# Exploring a minibinder for a DUF5666 domain-containing protein

The target is a DUF5666 domain-containing protein from Candidatus Rokubacteria bacterium.

Target sequence: MKMKAKNAQGTVKSASPDSVVVAGKEKAKDTEWTFAVDSKTAIRKSGKAITAADLKPGDQVQVRYMDHEGKATAVAIQVKPGANAAKSTAPPAEKK

Starting binder: SSKDYEELREFMVKLVRRAEREVARVGKGMSDAEKDAYYWKLLNRYQPLIDAFAEEIERRSEANN

Here is the predicted structure of the unmutated complex.
């Protein structure tokens, strides 16, 4: 399967109107992604839509992207609350 | 192919926008953190649909060639 939605998370290193660089870890290895972004990329912070220009170096983000032949294109970027990253791992809403 | 890639991308964008509208509609009384968690949960629930669509596009493209 060549086209698949993937997730990444990490810290914004830089952002421009057409790309966002995110540094994070993959299998405990330092990894850096350069995501293509455009007007269709949904970027959100604190429940509100923002643009790539509003992303700042140091923002912690989750990214849903497409990976196709080494090209990463962001579909959704969400800025995480900086102080509460550990709380996002245990959702009580499993219905039971 | 580039057309298949764009078709999948447009499908994903459509689902993301649906998740945004759903959060806006049912999110009254939710905190920003709860809205963010619900939004991402919806995207995760859509993931199998995205994966199935991507597989269908690839198989359809190979069959047409």
């Amino acid at each position: 399967m060549k086209m698949k939605a993937k997730n990444a998370q990490g810290t914004v290193k830089s952002a421009s109107p057409d790309s966002v660089v995110v540094a994070g870890k993959e299998k405990a290895k330092d990894t850096e992604w350069t995501f293509a972004v455009d007007s269709k990329t949904a970027i959100r912070k604190s429940g509100k839509a923002i643009t790539a220009a509003d992303l700042k170096p140091g923002d912690q983000v989750q990214v849903r992207y497409m990976d196709h032949e080494g090209k990463a294109t962001a579909v959704a970027i969400q800025v995480k609350p900086g102080a509460n990253a550990a709380k996002s791992t245990a959702p009580p809403a499993e219905k039971k | 192919s580039s057309k298949d890639y764009e078709e999948l991308r447009e499908f994903m964008v459509k689902l993301v926008r649906r998740a945004e509208r759903e959060v806006a509609r049912v999110g009254k009384g939710m905190s920003d953190a709860e809205k963010d968690a619900y939004y991402w949960k919806l995207l995760n629930r859509y993931q199998p649909l995205i994966d199935a669509f991507a597989e269908e596009i690839e198989r359809r493209s190979e069959a047409n060639n």

All structures and effects on binding described here are computed, not measured.

## D32E

What happens when the binder's D32, in helix 2, grows into a glutamate?

Prediction: The change is computed to be neutral, so the starting design remains the baseline. Both acids rest against target S46, and the extra methylene finds no new partner.

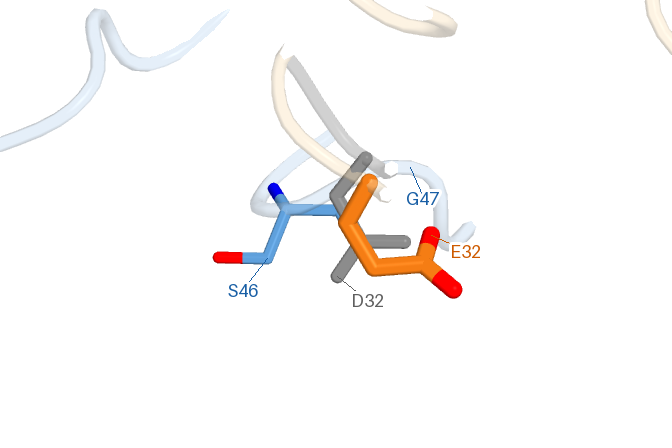
D32E near target S46 and G47, with the old side chain gray, the new one orange and target residues blue. Dashes in these pictures mark polar contacts in a single prediction; the description keeps to bonds found in a majority of the models.

## Q47M

Does methionine suit position 47 of helix 2 better than glutamine?

Prediction: The variant ranks higher and becomes the baseline. Glutamine hydrogen-bonds to target R64, whereas methionine nestles against both A5 and R64. Binder D4, M12 and D36 also gain contacts with target M3, R64 and S46, respectively. Arginine has a hydrocarbon stem, and covering it may be worth more than the hydrogen bond.

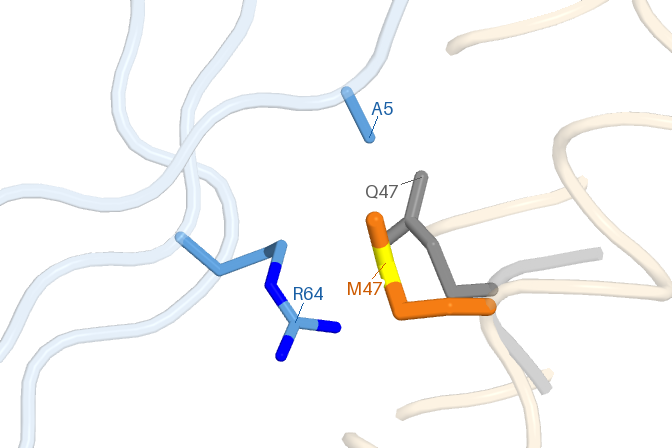
Q47M beside target A5 and R64.

## A37R

What if a long, charged arginine replaces A37 in helix 2?

Prediction: The effect is predicted to be positive, and R37 is carried forward. Alanine has no lasting target contact, and arginine only grazes target A86. Its binder neighbor D36 gains contact with target P81, however, so the benefit may be indirect.

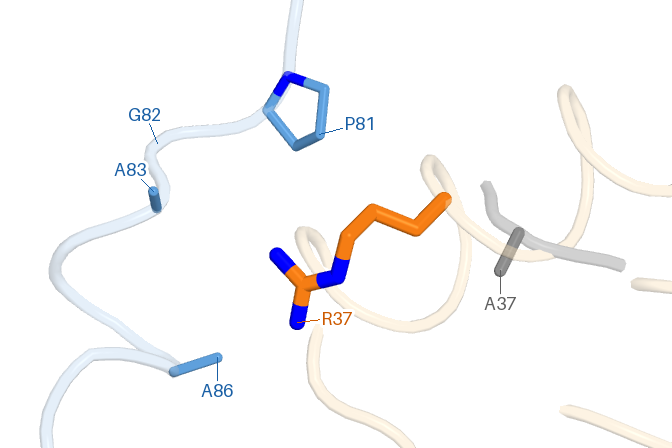
A37R with target P81, G82, A83 and A86.

## I50V

Does trimming one carbon from I50 in helix 2 matter?

Prediction: The variant ranks lower and is set aside. Isoleucine brushes target A5 and R64, while valine reaches only A5, and binder E58 loses its hydrogen bond to the target M3 backbone. The larger side chain may help fill the edge of the interface.

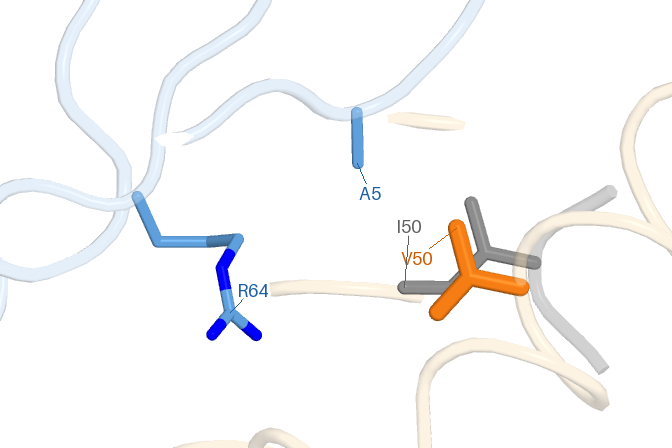
I50V near target A5 and R64.

## E10T

How does the binder respond when E10 in helix 1 becomes an uncharged threonine?

Prediction: The rank is about the same, and E10 stays. Its salt bridge to target K40 disappears with nothing in its place, which suggests that the pair contributes little.

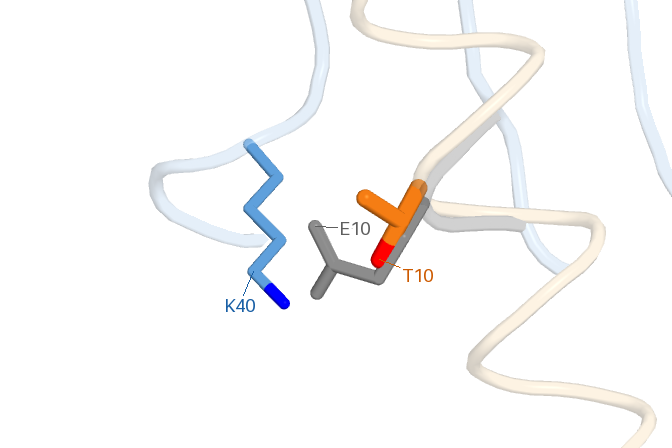
E10T near target K40.

## I50P

What does proline do at position 50 of helix 2?

Prediction: This variant is predicted to bind far worse, so I50 remains. Proline skims target K4 and A5 rather than A5 and R64. Binder D4 parts from target M3, while binder M12 and the L43 backbone lose their hold on target R64. Proline lacks the amide hydrogen that a helix uses, so distortion could explain these scattered losses.

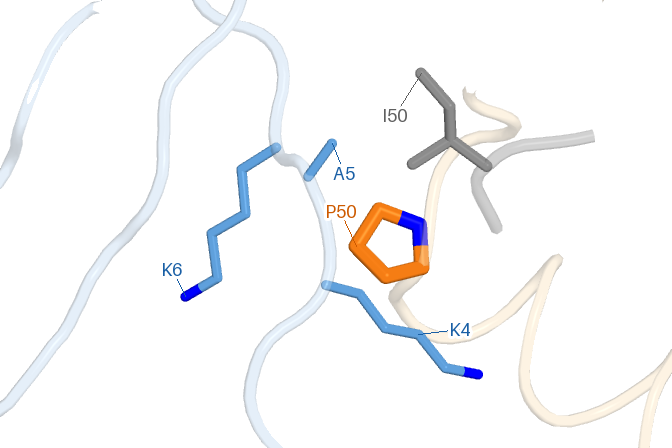
I50P with target K4, A5 and K6, the old binder overlaid on the new pose.

## D4P

How does proline fare in place of D4 in helix 1?

Prediction: It is predicted to be neutral and is not adopted. Like aspartate, it lies against target M3. A helix's first turn needs no amide hydrogens for its own bonding, which probably makes proline tolerable here.

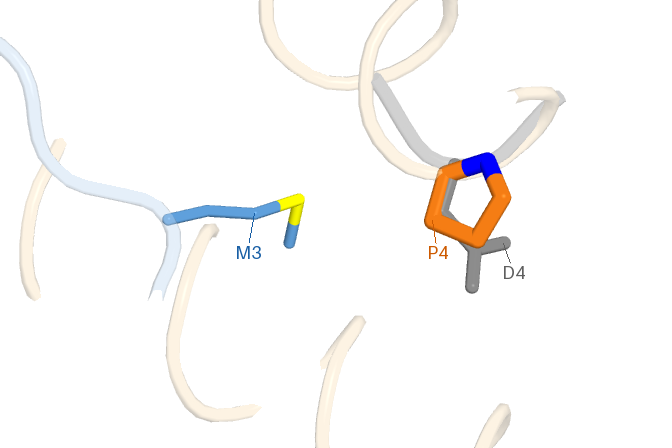
D4P beside target M3.

## E10R

What follows from reversing the charge at position 10 of helix 1?

Prediction: Computed binding is essentially unchanged, and the baseline stands. The salt bridge to target K40 is lost, and arginine finds no steady partner. Its flexibility may let it avoid the like-charged lysine.

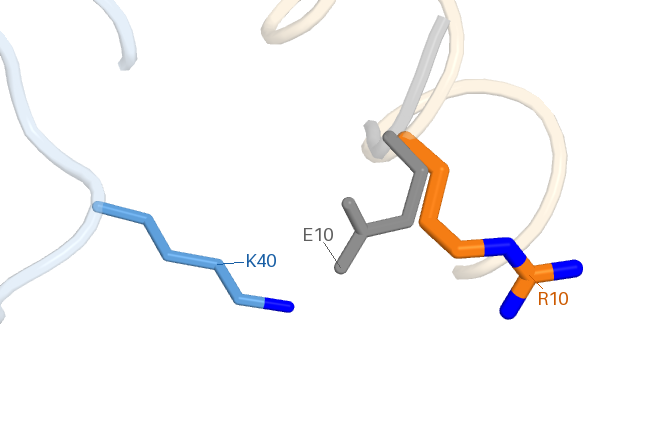
E10R near target K40.

## E10D

And if position 10 keeps its charge on a shorter side chain?

Prediction: The variant ranks level with the baseline, which keeps E10. Aspartate preserves the salt bridge to target K40. Keeping, removing and reversing the charge all fare alike, so a salt bridge seen in a model need not be an important one.

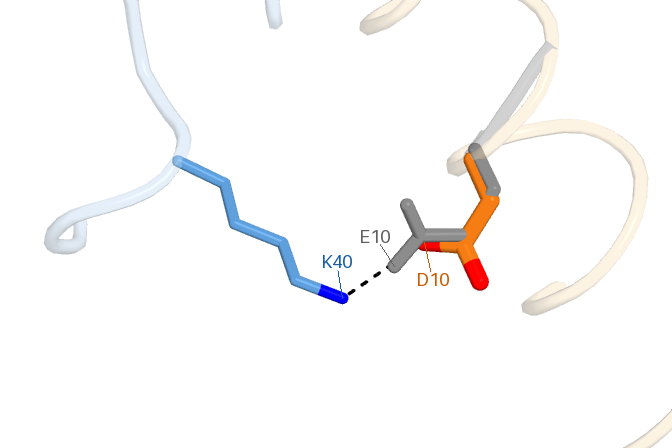
E10D near target K40.

## A54V

What comes of swapping A54 in helix 2 for a bulkier valine?

Prediction: The predicted effect is negligible, and alanine stays. Either residue makes only glancing contact with target M3, so the added bulk seems to go unused. Binder E58 loses its hydrogen bond to the M3 backbone without evident cost.

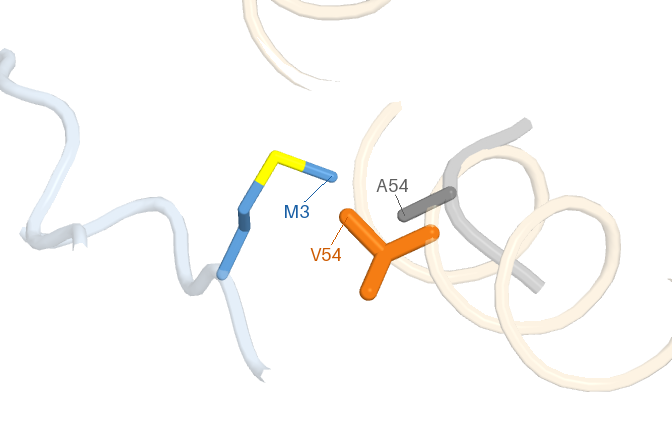
A54V beside target M3.

## E58W

How does tryptophan compare with glutamate at position 58, late in helix 2?

Prediction: The two rank about equally, so the baseline holds. Tryptophan keeps the contact with target K2 but gives up the hydrogen bond to the M3 backbone. Binder Y5 now meets target M3, and binder E55 forms a salt bridge with target K2. Gains and losses may cancel.

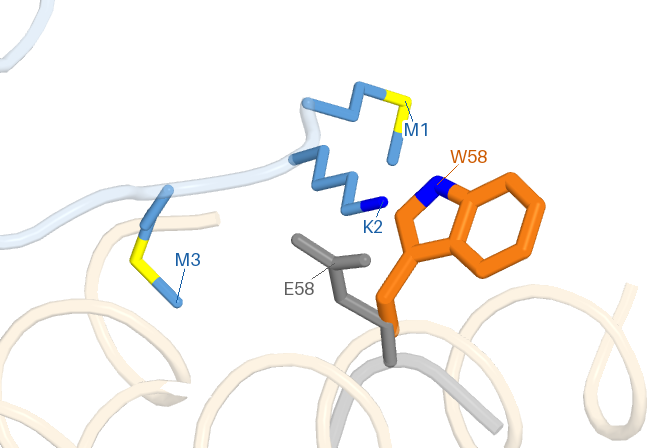
E58W with target M1, K2 and M3.

## D32P

What if proline replaces D32 in helix 2?

Prediction: The change is predicted to be neutral, and D32 is retained. Proline sits against target S46, as aspartate and glutamate do, so this contact apparently needs no charge. A location near the start of the helix probably accommodates the ring.

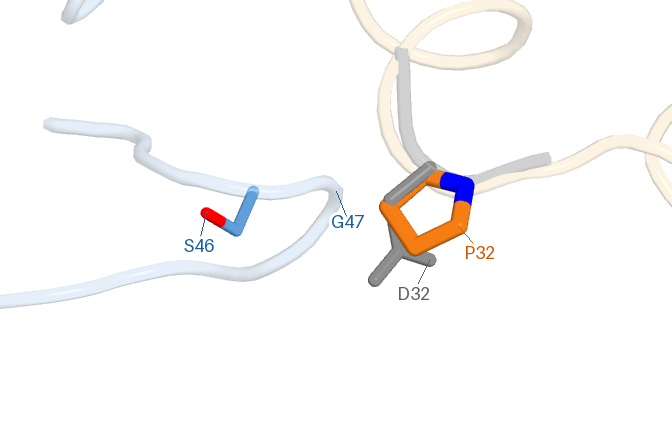
D32P near target S46 and G47.

## S2E/R37A

What happens when S2 in helix 1 becomes glutamate and R37 returns to alanine?

Prediction: The pair is computed to be unfavorable and is dropped. Serine lightly touches target H68 and E69, while glutamate hydrogen-bonds to H68. Position 37 loses its faint contact with target A86, and binder D36 separates from target P81. Since A37R helps on its own, its reversal is the likely cause, though S2E is not tested alone.

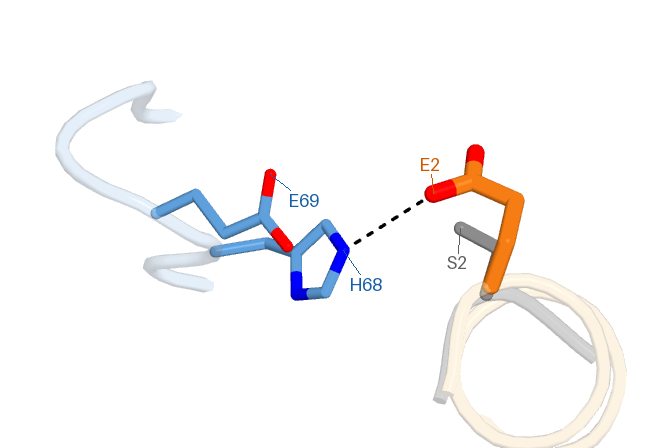
S2E near target H68 and E69.

## D36N

Does it matter whether position 36 in helix 2 carries an acid or its amide?

Prediction: The asparagine variant is predicted to bind worse, so D36 stays. It keeps the hydrogen bonds to the target G47 backbone and to Q78, but loses close contact with S46 and P81. Binder I57 and E58 also lose interactions with target M3, although binder N44 gains a hydrogen bond to target N7. As the two side chains are similar in size, the carboxylate itself may help seat the helix.

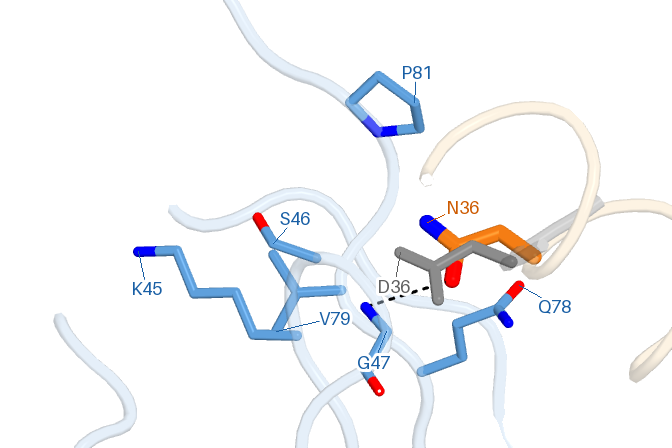
D36N among target K45, S46, G47, Q78, V79 and P81.

## N44F/D51N

How do phenylalanine at 44 and asparagine at 51, both in helix 2, fare together?

Prediction: Their predicted effect is negative, and neither is kept. The hydrogen bond from binder N44 to target R64 gives way to slight contact with N7 and R64. Binder N51 just reaches target A5, where aspartate has no steady partner. Binder M47 and I50 gain contacts with target K6 and A5, respectively, but binder W40 loses target A76. The ring may fit poorly in this polar spot, but the two changes cannot be separated.

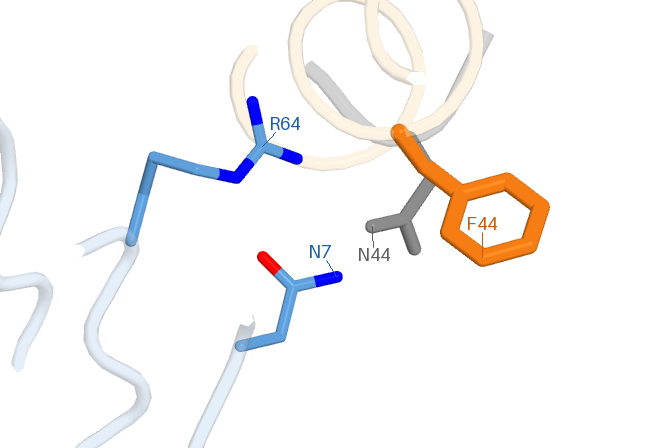
N44F near target N7 and R64.

## R9M/E58Y

What results from putting methionine at 9 in helix 1 and tyrosine at 58 in helix 2?

Prediction: The combination is computed to be favorable and becomes the baseline. Binder M9 forfeits arginine's salt bridge to target D38, keeps M66 and adds V75. Binder Y58 trades the hydrogen bond to the target M3 backbone for contact with M1, while retaining K2. Binder E55 gains a salt bridge to target K2, and binder D4 leaves target M3. Broader nonpolar contact plausibly outweighs the losses, though neither change can be credited alone.

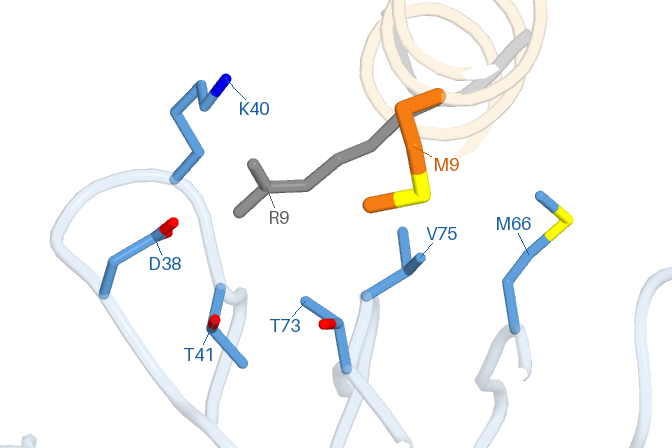
R9M among target D38, K40, T41, M66, T73 and V75.

## D36T

What does threonine do in place of D36 in helix 2?

Prediction: It is predicted to be deleterious, and aspartate is retained. Threonine leans on target Q78 but loses the contacts with S46 and P81 and the hydrogen bonds to G47 and Q78. Elsewhere, binder E20 and N44 engage target R44 and N7, while binder W40 and E55 let go of target A76 and K2. As with asparagine, an uncharged substitute seems unable to reproduce aspartate's fit.

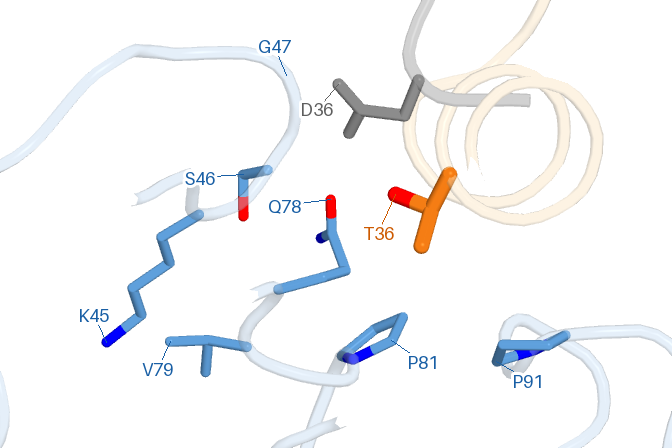
D36T among target K45, S46, G47, Q78, V79, P81 and P91.

## What this target wants from a binder

The best design carries R9M/A37R/Q47M/E58Y. It ranks far higher than the start, and its interface is modelled with confidence.

Final binder: SSKDYEELMEFMVKLVRRAEREVARVGKGMSDAEKDRYYWKLLNRYMPLIDAFAEEIYRRSEANN

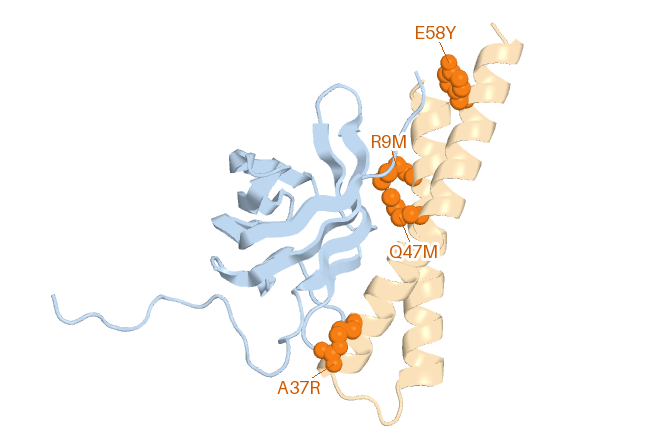
The final complex, with the target pale blue, the binder pale orange and the side chains that differ from the start as orange spheres.

The predictions favor a largely nonpolar binder face. In helix 1, Y5, L8, M9 and M12 gather around target M66, and V16 covers target A76. In helix 2, Y39 meets target R44, while W40 spans target Q62, V63, R64, A76 and Q78. Apart from position 9, these roles rest on modelled contacts alone.

The comparisons favor methionine at binder position 47, against target A5 and R64, and aspartate at 36, beside target S46, G47, Q78 and P81. They also prefer arginine to alanine at 37 and isoleucine to valine at 50, and they support M9 and Y58 as a pair. Binder positions 4, 10, 32 and 54 tolerate the replacements tried.

The predictions argue against replacing D36 with asparagine or threonine, against combining N44F with D51N, and above all against proline at position 50, in the body of helix 2.